A binder for this site on a Bacillales phage protein has to meet two kinds of chemistry at once. The helical surface mixes nonpolar side chains, which favor burial, with lysines, an arginine and small polar groups, which need either water or a polar partner.

The target sequence, possibly one domain of the protein: MSKMAIKISTNGPFSKCVVPLRKYTGLGITDIKNKIENKEFFAETDANDIDEMENLKGLVDNLLKLGAEVKIFDSDEYGEGIFDYQEISYDEFINNIDRLKEIMEELQDYNDALSDEV

The starting design, a helical minibinder of 71 residues: SEEYEEVLLRAEPSPAHEAEILRLFAQHNQEVAALRRRYAGAPPSVIRAKEDRLFDGLDQQIIQVYKRALQ

Computed backbone of the complex, before any changes:
């Protein structure tokens, strides 16, 4: 199982990030403040779920527009549910989403081919 | 909305504006605590809906602070 997550470091006003983070996560404002101050992960996301990954992209893009520093992390599970988050670039994050879209398109094409076979 | 996002992007709040927003957060936390006490027997989904309405009010207060920061 692969997961993505983010960390928020606000060099700009903290308050700008709280609203979108509350809307996305459902966390209370105190919890959001503590997670940012303690450099905890936000928005752990199934990296194989295109809808969840598109939602995460929306959050990341919004936070970046607001002047937040957003770090994006990828975790490849390789035993016993151990997640070793490693930072990836925004471009790598986008490439992961594009790869998921290609996979979904291939699955749709495969399913369409099966439907054409009586 | 577009107006809300534009205000957030352009605003350069002073330390005084940030302090005002932090006071609004503290007031909101007090209101949430009072709401949870008042509705302690209600289903969690009902409580969450009421908290979301309080947060919408806070959101409007925050945008007004940022609008003042724009001049």
């Amino acid at each position: 199982m692969s997961k993505m997550a983010i960390k928020i470091s606000t060099n700009g006003p903290f308050s700008k990030c709280v609203v979108p983070l509350r809307k996305y996560t459902g966390l209370g404002i105190t919890d959001i403040k503590n997670k940012i101050e303690n450099k905890e992960f936000f928005a752990e996301t199934d990296a194989n779920d295109i809808d969840e990954m598109e939602n995460l992209k929306g959050l990341v893009d919004n936070l970046l527009k607001l002047g937040a520093e957003v770090k994006i992390f990828d975790s490849d599970e390789y035993g016993e549910g151990i997640f070793d988050y490693q930072e990836i670039s925004y471009d790598e994050f986008i490439n992961n989403i594009d790869r998921l879209k290609e996979i979904m398109e291939e699955l749709q094409d495969y399913n369409d081919a099966l439907s054409d076979e009586v | 909305s577009e107006e809300y996002e534009e205000v957030l992007l352009r605003a350069e709040p002073s330390p005084a504006h940030e302090a005002e927003i932090l006071r609004l957060f503290a007031q909101h936390n007090q209101e949430v605590a009072a709401l949870r006490r008042r509705y302690a027997g209600a289903p969690p989904s009902v409580i969450r809906a009421k908290e979301d309405r309080l947060f919408d009010g806070l959101d409007q207060q925050i945008i007004q602070v940022y609008k003042r920061a724009l001049q």

Every structure and binding effect described here is computed rather than measured. Edits always name binder residues, and each variant is built on and compared with the working design, the best one so far.

The first design is E51Y+Y66W, both in helix 3. E51 only grazes target R22, while Y66 hydrogen-bonds to target S15 and the backbone of target K16, and also rests against that lysine. Against the starting design, the prediction is worse. No reliable pose emerges, but tryptophan lacks the tyrosine hydroxyl, so lost hydrogen bonding is a plausible cause.

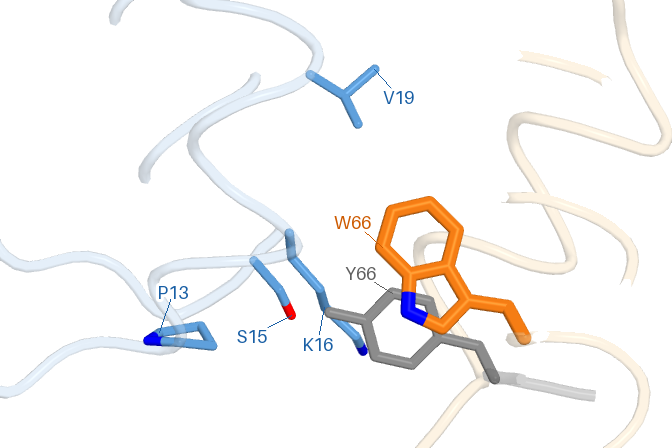
Y66W near target S15 and K16, with the old side chain gray, the new one orange and target residues blue. The close-ups each come from a single predicted structure, whose polar contacts are dashed; the text counts only contacts that most of the models share.

E18K+N29I+D59V+Y66W changes polar contacts on helices 2 and 3. E18 and Y66 hydrogen-bond to target S15, N29 does so to target T30, and D59 forms a salt bridge with target K23. Introduced into the binder, these edits compromise predicted affinity. The pose is uncertain. Isoleucine and valine cannot keep those polar bonds, and lysine adds positive charge near a basic surface, so any of the edits may contribute.

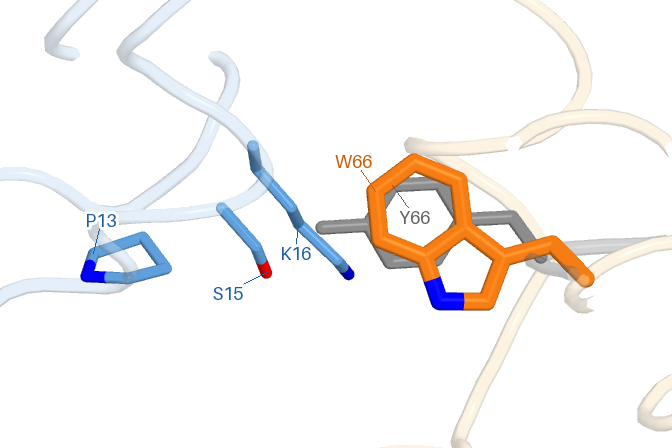
Y66W beside target P13, S15 and K16.

In P13V+E18L, the binder's loop proline lightly touches target P13 and K16, and E18 lies against target P13 while bonding to target S15. Following these edits, the binder is expected to bind less tightly. There is no dependable pose, leaving a looser loop and a lost hydrogen bond as possible explanations.

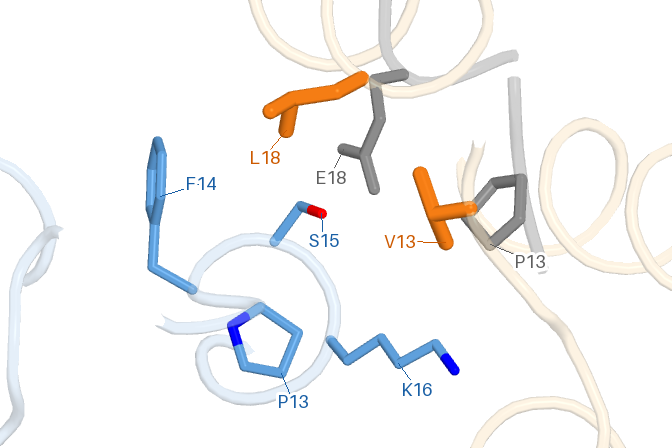
P13V+E18L with target P13, F14, S15 and K16.

E18I+E51Y replaces the same glutamate beside target S15, along with the one at the edge of target R22. This variant loses predicted affinity. Its placement is unresolved, though removing two acids could weaken attraction to the basic site.

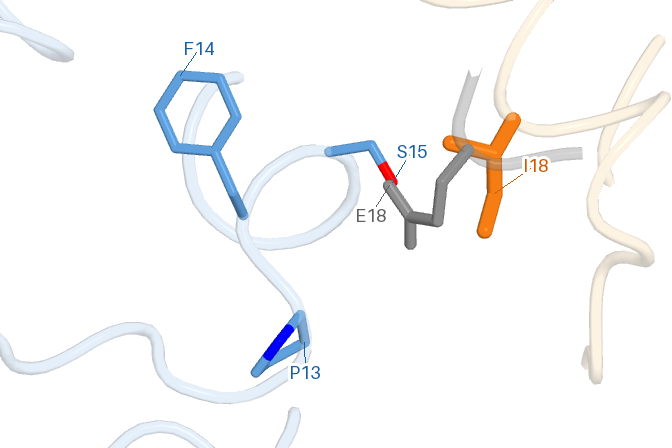
E18I beside target P13, F14 and S15.

F25T+F55Y alters two aromatic residues. F25 in helix 2 covers target F14, S15, V18 and I29, and F55 in helix 3 meets target V19, R22 and I29. With both edits applied, modelled binding is reduced. No pose is convincing. Threonine probably covers too little surface, and the added hydroxyl at position 55 may carry its own cost.

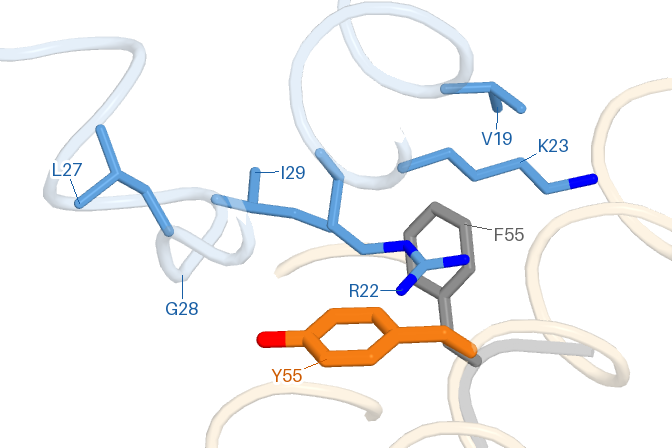
F55Y among target V19, R22, K23 and I29.

E18L+E51Q puts leucine in place of the hydrogen-bond partner of target S15 and neutralizes the acid near target R22. The bottom line is poorer predicted binding, again without a settled pose. Every replacement of E18 has fared worse, which suggests that its carboxylate matters, although it never changes alone. The starting design remains the working design.

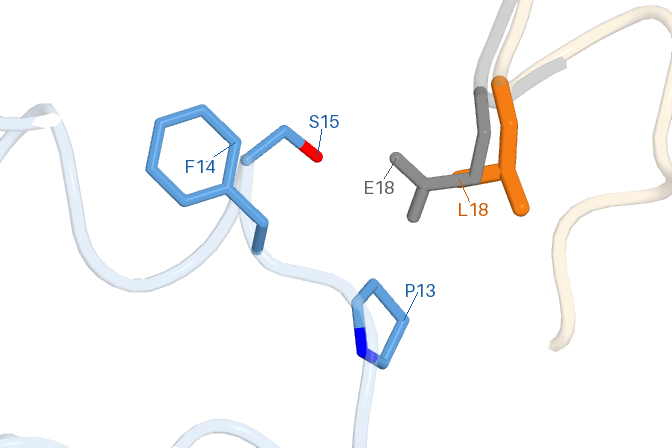
E18L, laid onto the earlier design's pose, near target P13, F14 and S15.

Y4W+D52Y enlarges a helix 1 residue that sits on target V19 and replaces an aspartate paired with target R22. Against the working design, the prediction is better, and both edits carry forward. W4 spans target V19, P20 and K23, while Y52 has no stable contact. The pose shifts: binder E5 bonds to target N62, L8 reaches target V19, and F55 trades target V19 and I29 for L27. Broader packing by the indole may outweigh the lost salt bridge, but the edits are not separated.

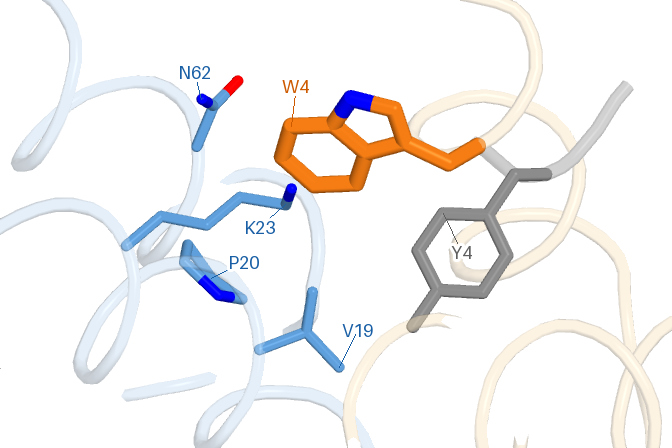
Y4W with target V19, P20 and K23.

W4Y+L8A exchanges that indole for tyrosine and shortens L8, which touches target V19 and makes a backbone hydrogen bond to target K16. Once introduced, the pair lowers computed affinity. Y4 bonds to the backbone of target K16 and meets target V19 and P20, and A8 keeps its backbone bond. The pose moves again, with F55 leaving target L27 and G28 for V19, and L58 leaving target I29. The lost packing may cost more than the new contacts return.

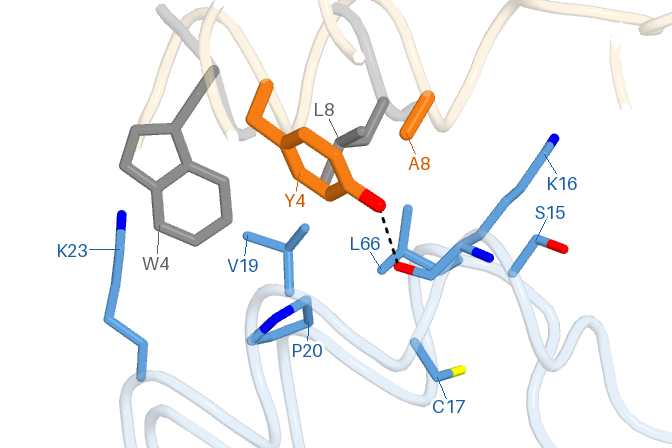
W4Y+L8A near target K16, V19, P20 and K23.

F55P+Y66L removes two rings from helix 3, where F55 lies against target R22, L27 and G28, and Y66 against target S15 and K16. After these edits, the binder is predicted to bind far less tightly. It has no reliable pose. Proline probably disturbs the helix, and both replacements offer less packing surface.

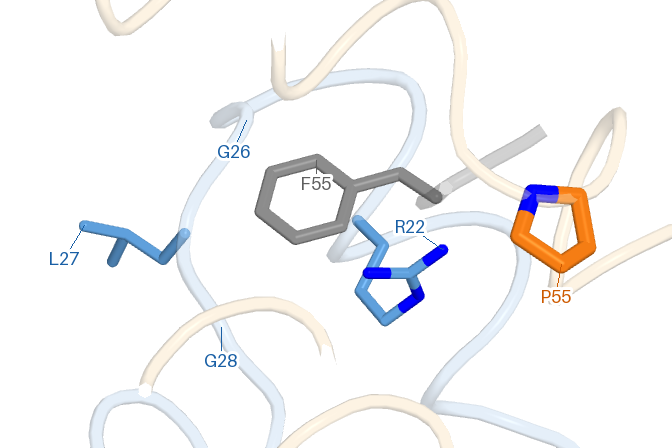
F55P, laid onto the earlier design's pose, beside target R22, L27 and G28.

E5S+L9D acts on helix 1, where E5 hydrogen-bonds to target N62 and L9 leans on target K65. The variant loses a great deal of predicted affinity and cannot be placed with confidence. Serine may be too short to reach the asparagine, and aspartate is poor at both supporting a helix and packing along a lysine's carbon chain.

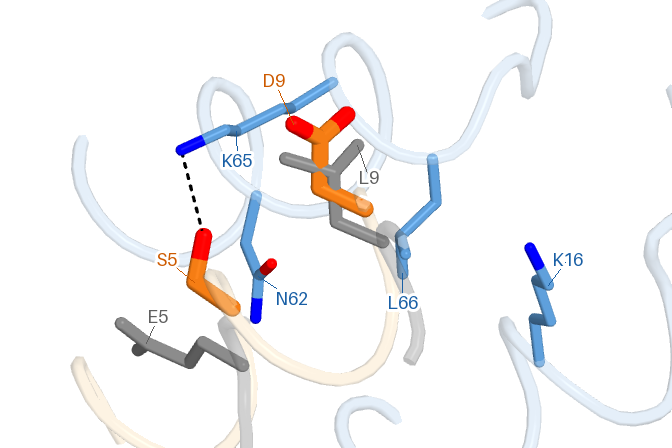
E5S+L9D with target N62, K65 and L66.

W4Y+L8A+L9S+D59E changes W4 and L8, both on target V19, along with L9 on target K65 and D59, now paired with target R22. With these applied, modelled binding is greatly enhanced, and this becomes the working design. Y4 bonds to the backbone of target K16, A8 keeps its backbone bond, and S9 still touches target K65. E59 lies on target V19 and forms a salt bridge with target K23, while Y52 gains target R22 and F55 regains target V19. Since W4Y+L8A alone fares worse, L9S, D59E or both make the difference. The longer reach of glutamate is a plausible reason.

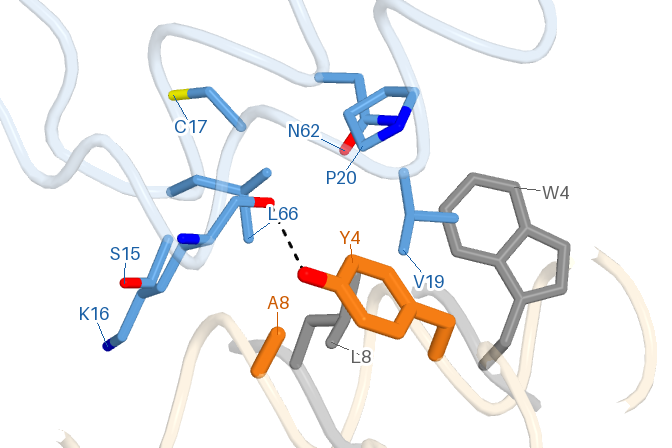
W4Y+L8A beside target K16, V19, P20 and L66.

F25Y+E59D adds a hydroxyl to the ring on target F14, S15, V18 and I29, and shortens the acid paired with target K23. The net result is far poorer predicted binding. Y25 bonds to the backbone of target S15 but leaves target F14, D59 loses the salt bridge, and Y52 comes off target R22. This fits a need for reach at position 59, though a hydroxyl in a nonpolar patch could also be responsible.

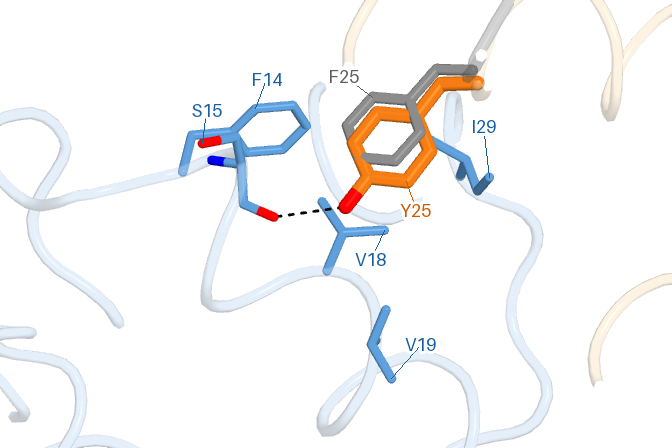
F25Y among target F14, S15, V18 and I29.

E5I+I62L replaces the glutamate bonded to target N62 and a helix 3 residue that skims target V19. Compared with the working design, the prediction is better, and both edits are kept. I5 packs against target N62, K65 and L66, Y4 adds packing on target K16, and L62 stays marginal. The contacts point to nonpolar coverage at position 5, although that edit is not tested alone.

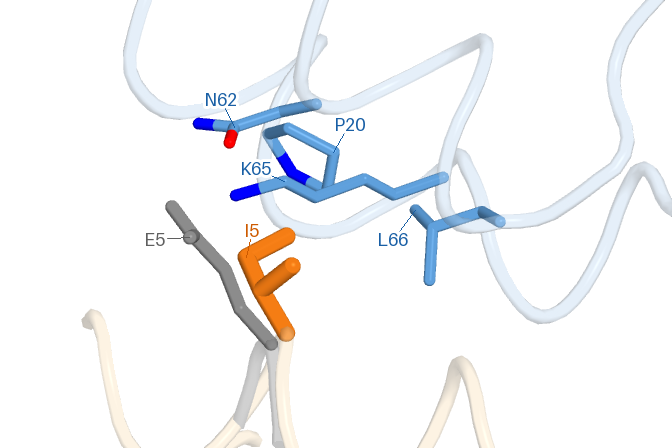
E5I with target N62, K65 and L66.

Y4N+S9T changes the tyrosine lying across target K16, V19 and P20 and the serine on target K65. Placed in the binder, these edits weaken predicted affinity. N4 retains only target V19, T9 makes just glancing contacts, and Y52 loses target R22. Losing the ring and its hydrogen bond is a likely cause, and threonine may also suit the helix poorly.

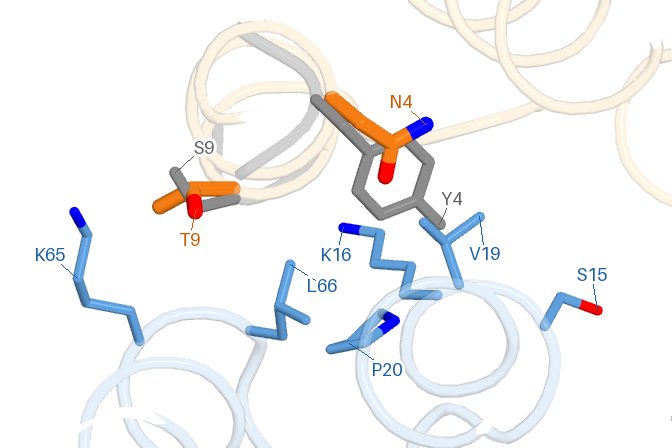
Y4N+S9T near target K16, V19, P20 and K65.

I21V+F25V trims two helix 2 residues: I21, at the fringe of target S15, and F25, on the patch around target F14 and V18. Following this change, the binder is expected to hold the target less tightly. V21 stays peripheral, V25 only brushes target I29, and binder H28 loses that residue. Valine seems too small to fill the ring's place.

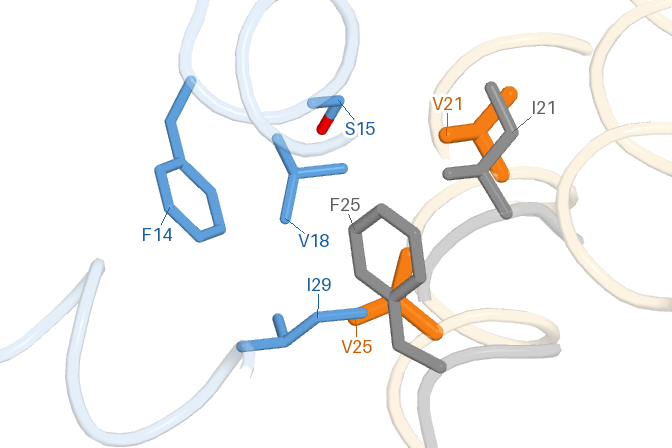
I21V+F25V with target F14, S15, V18 and I29.

A11W+L58V enlarges a loop alanine that makes a backbone hydrogen bond to target K16, and shortens a helix 3 leucine that scarcely reaches target I29. This variant suffers a large loss of computed affinity. W11 keeps the bond and packs against target K16, Y66 loses that lysine, and V58 has no lasting contact. Crowding by tryptophan or a less stable helix may contribute, but the contacts do not explain so large a drop.

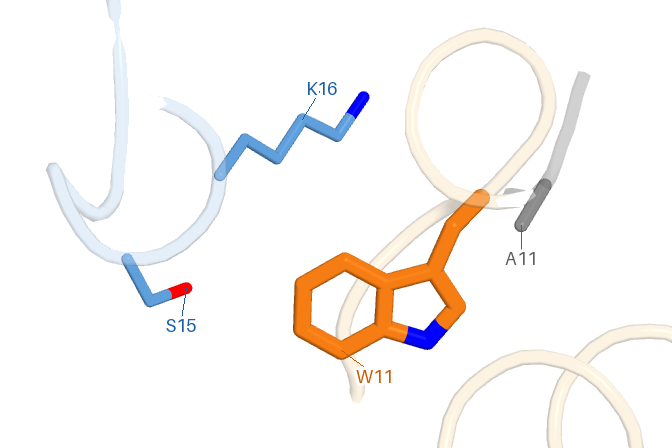
A11W beside target S15 and K16.

The best design overall carries E5I+L8A+L9S+D52Y+D59E+I62L. It has a confidently modelled interface and is predicted to bind far better than the start.

Its sequence: SEEYIEVASRAEPSPAHEAEILRLFAQHNQEVAALRRRYAGAPPSVIRAKEYRLFDGLEQQLIQVYKRALQ

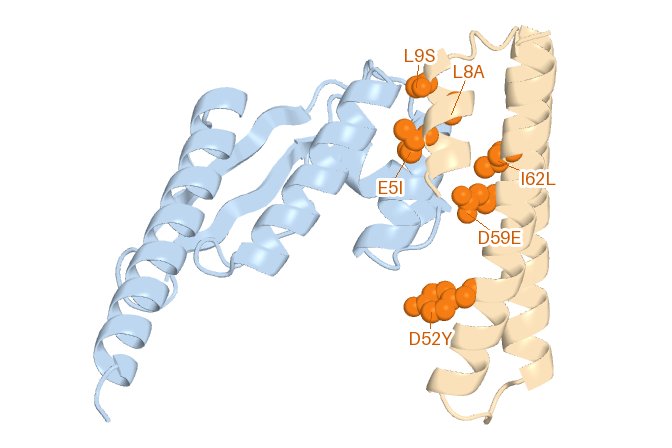
The final complex, with the target pale blue, the binder pale orange and side chains that differ from the start as orange spheres.

The predictions favor nonpolar packing bordered by well-placed polar groups. On helix 1, that means an aromatic residue at position 4 over target V19 and P20, isoleucine at 5 against target N62, K65 and L66, and small residues at 8 and 9 when accompanied by E59. On helix 2, they favor E18 for target S15 and phenylalanine at 25 for target F14, V18 and I29, with N29 bonding to target T30. On helix 3, they favor rings at 52 and 55 against target R22, glutamate at 59 to reach target K23, and Y66 on target K16. Because the edits come in groups, these preferences are inferences. So are the changes to avoid: shrinking or hydroxylating F25, removing the acid at 18, placing aspartate at 9 or proline at 55, and adding bulk at 11.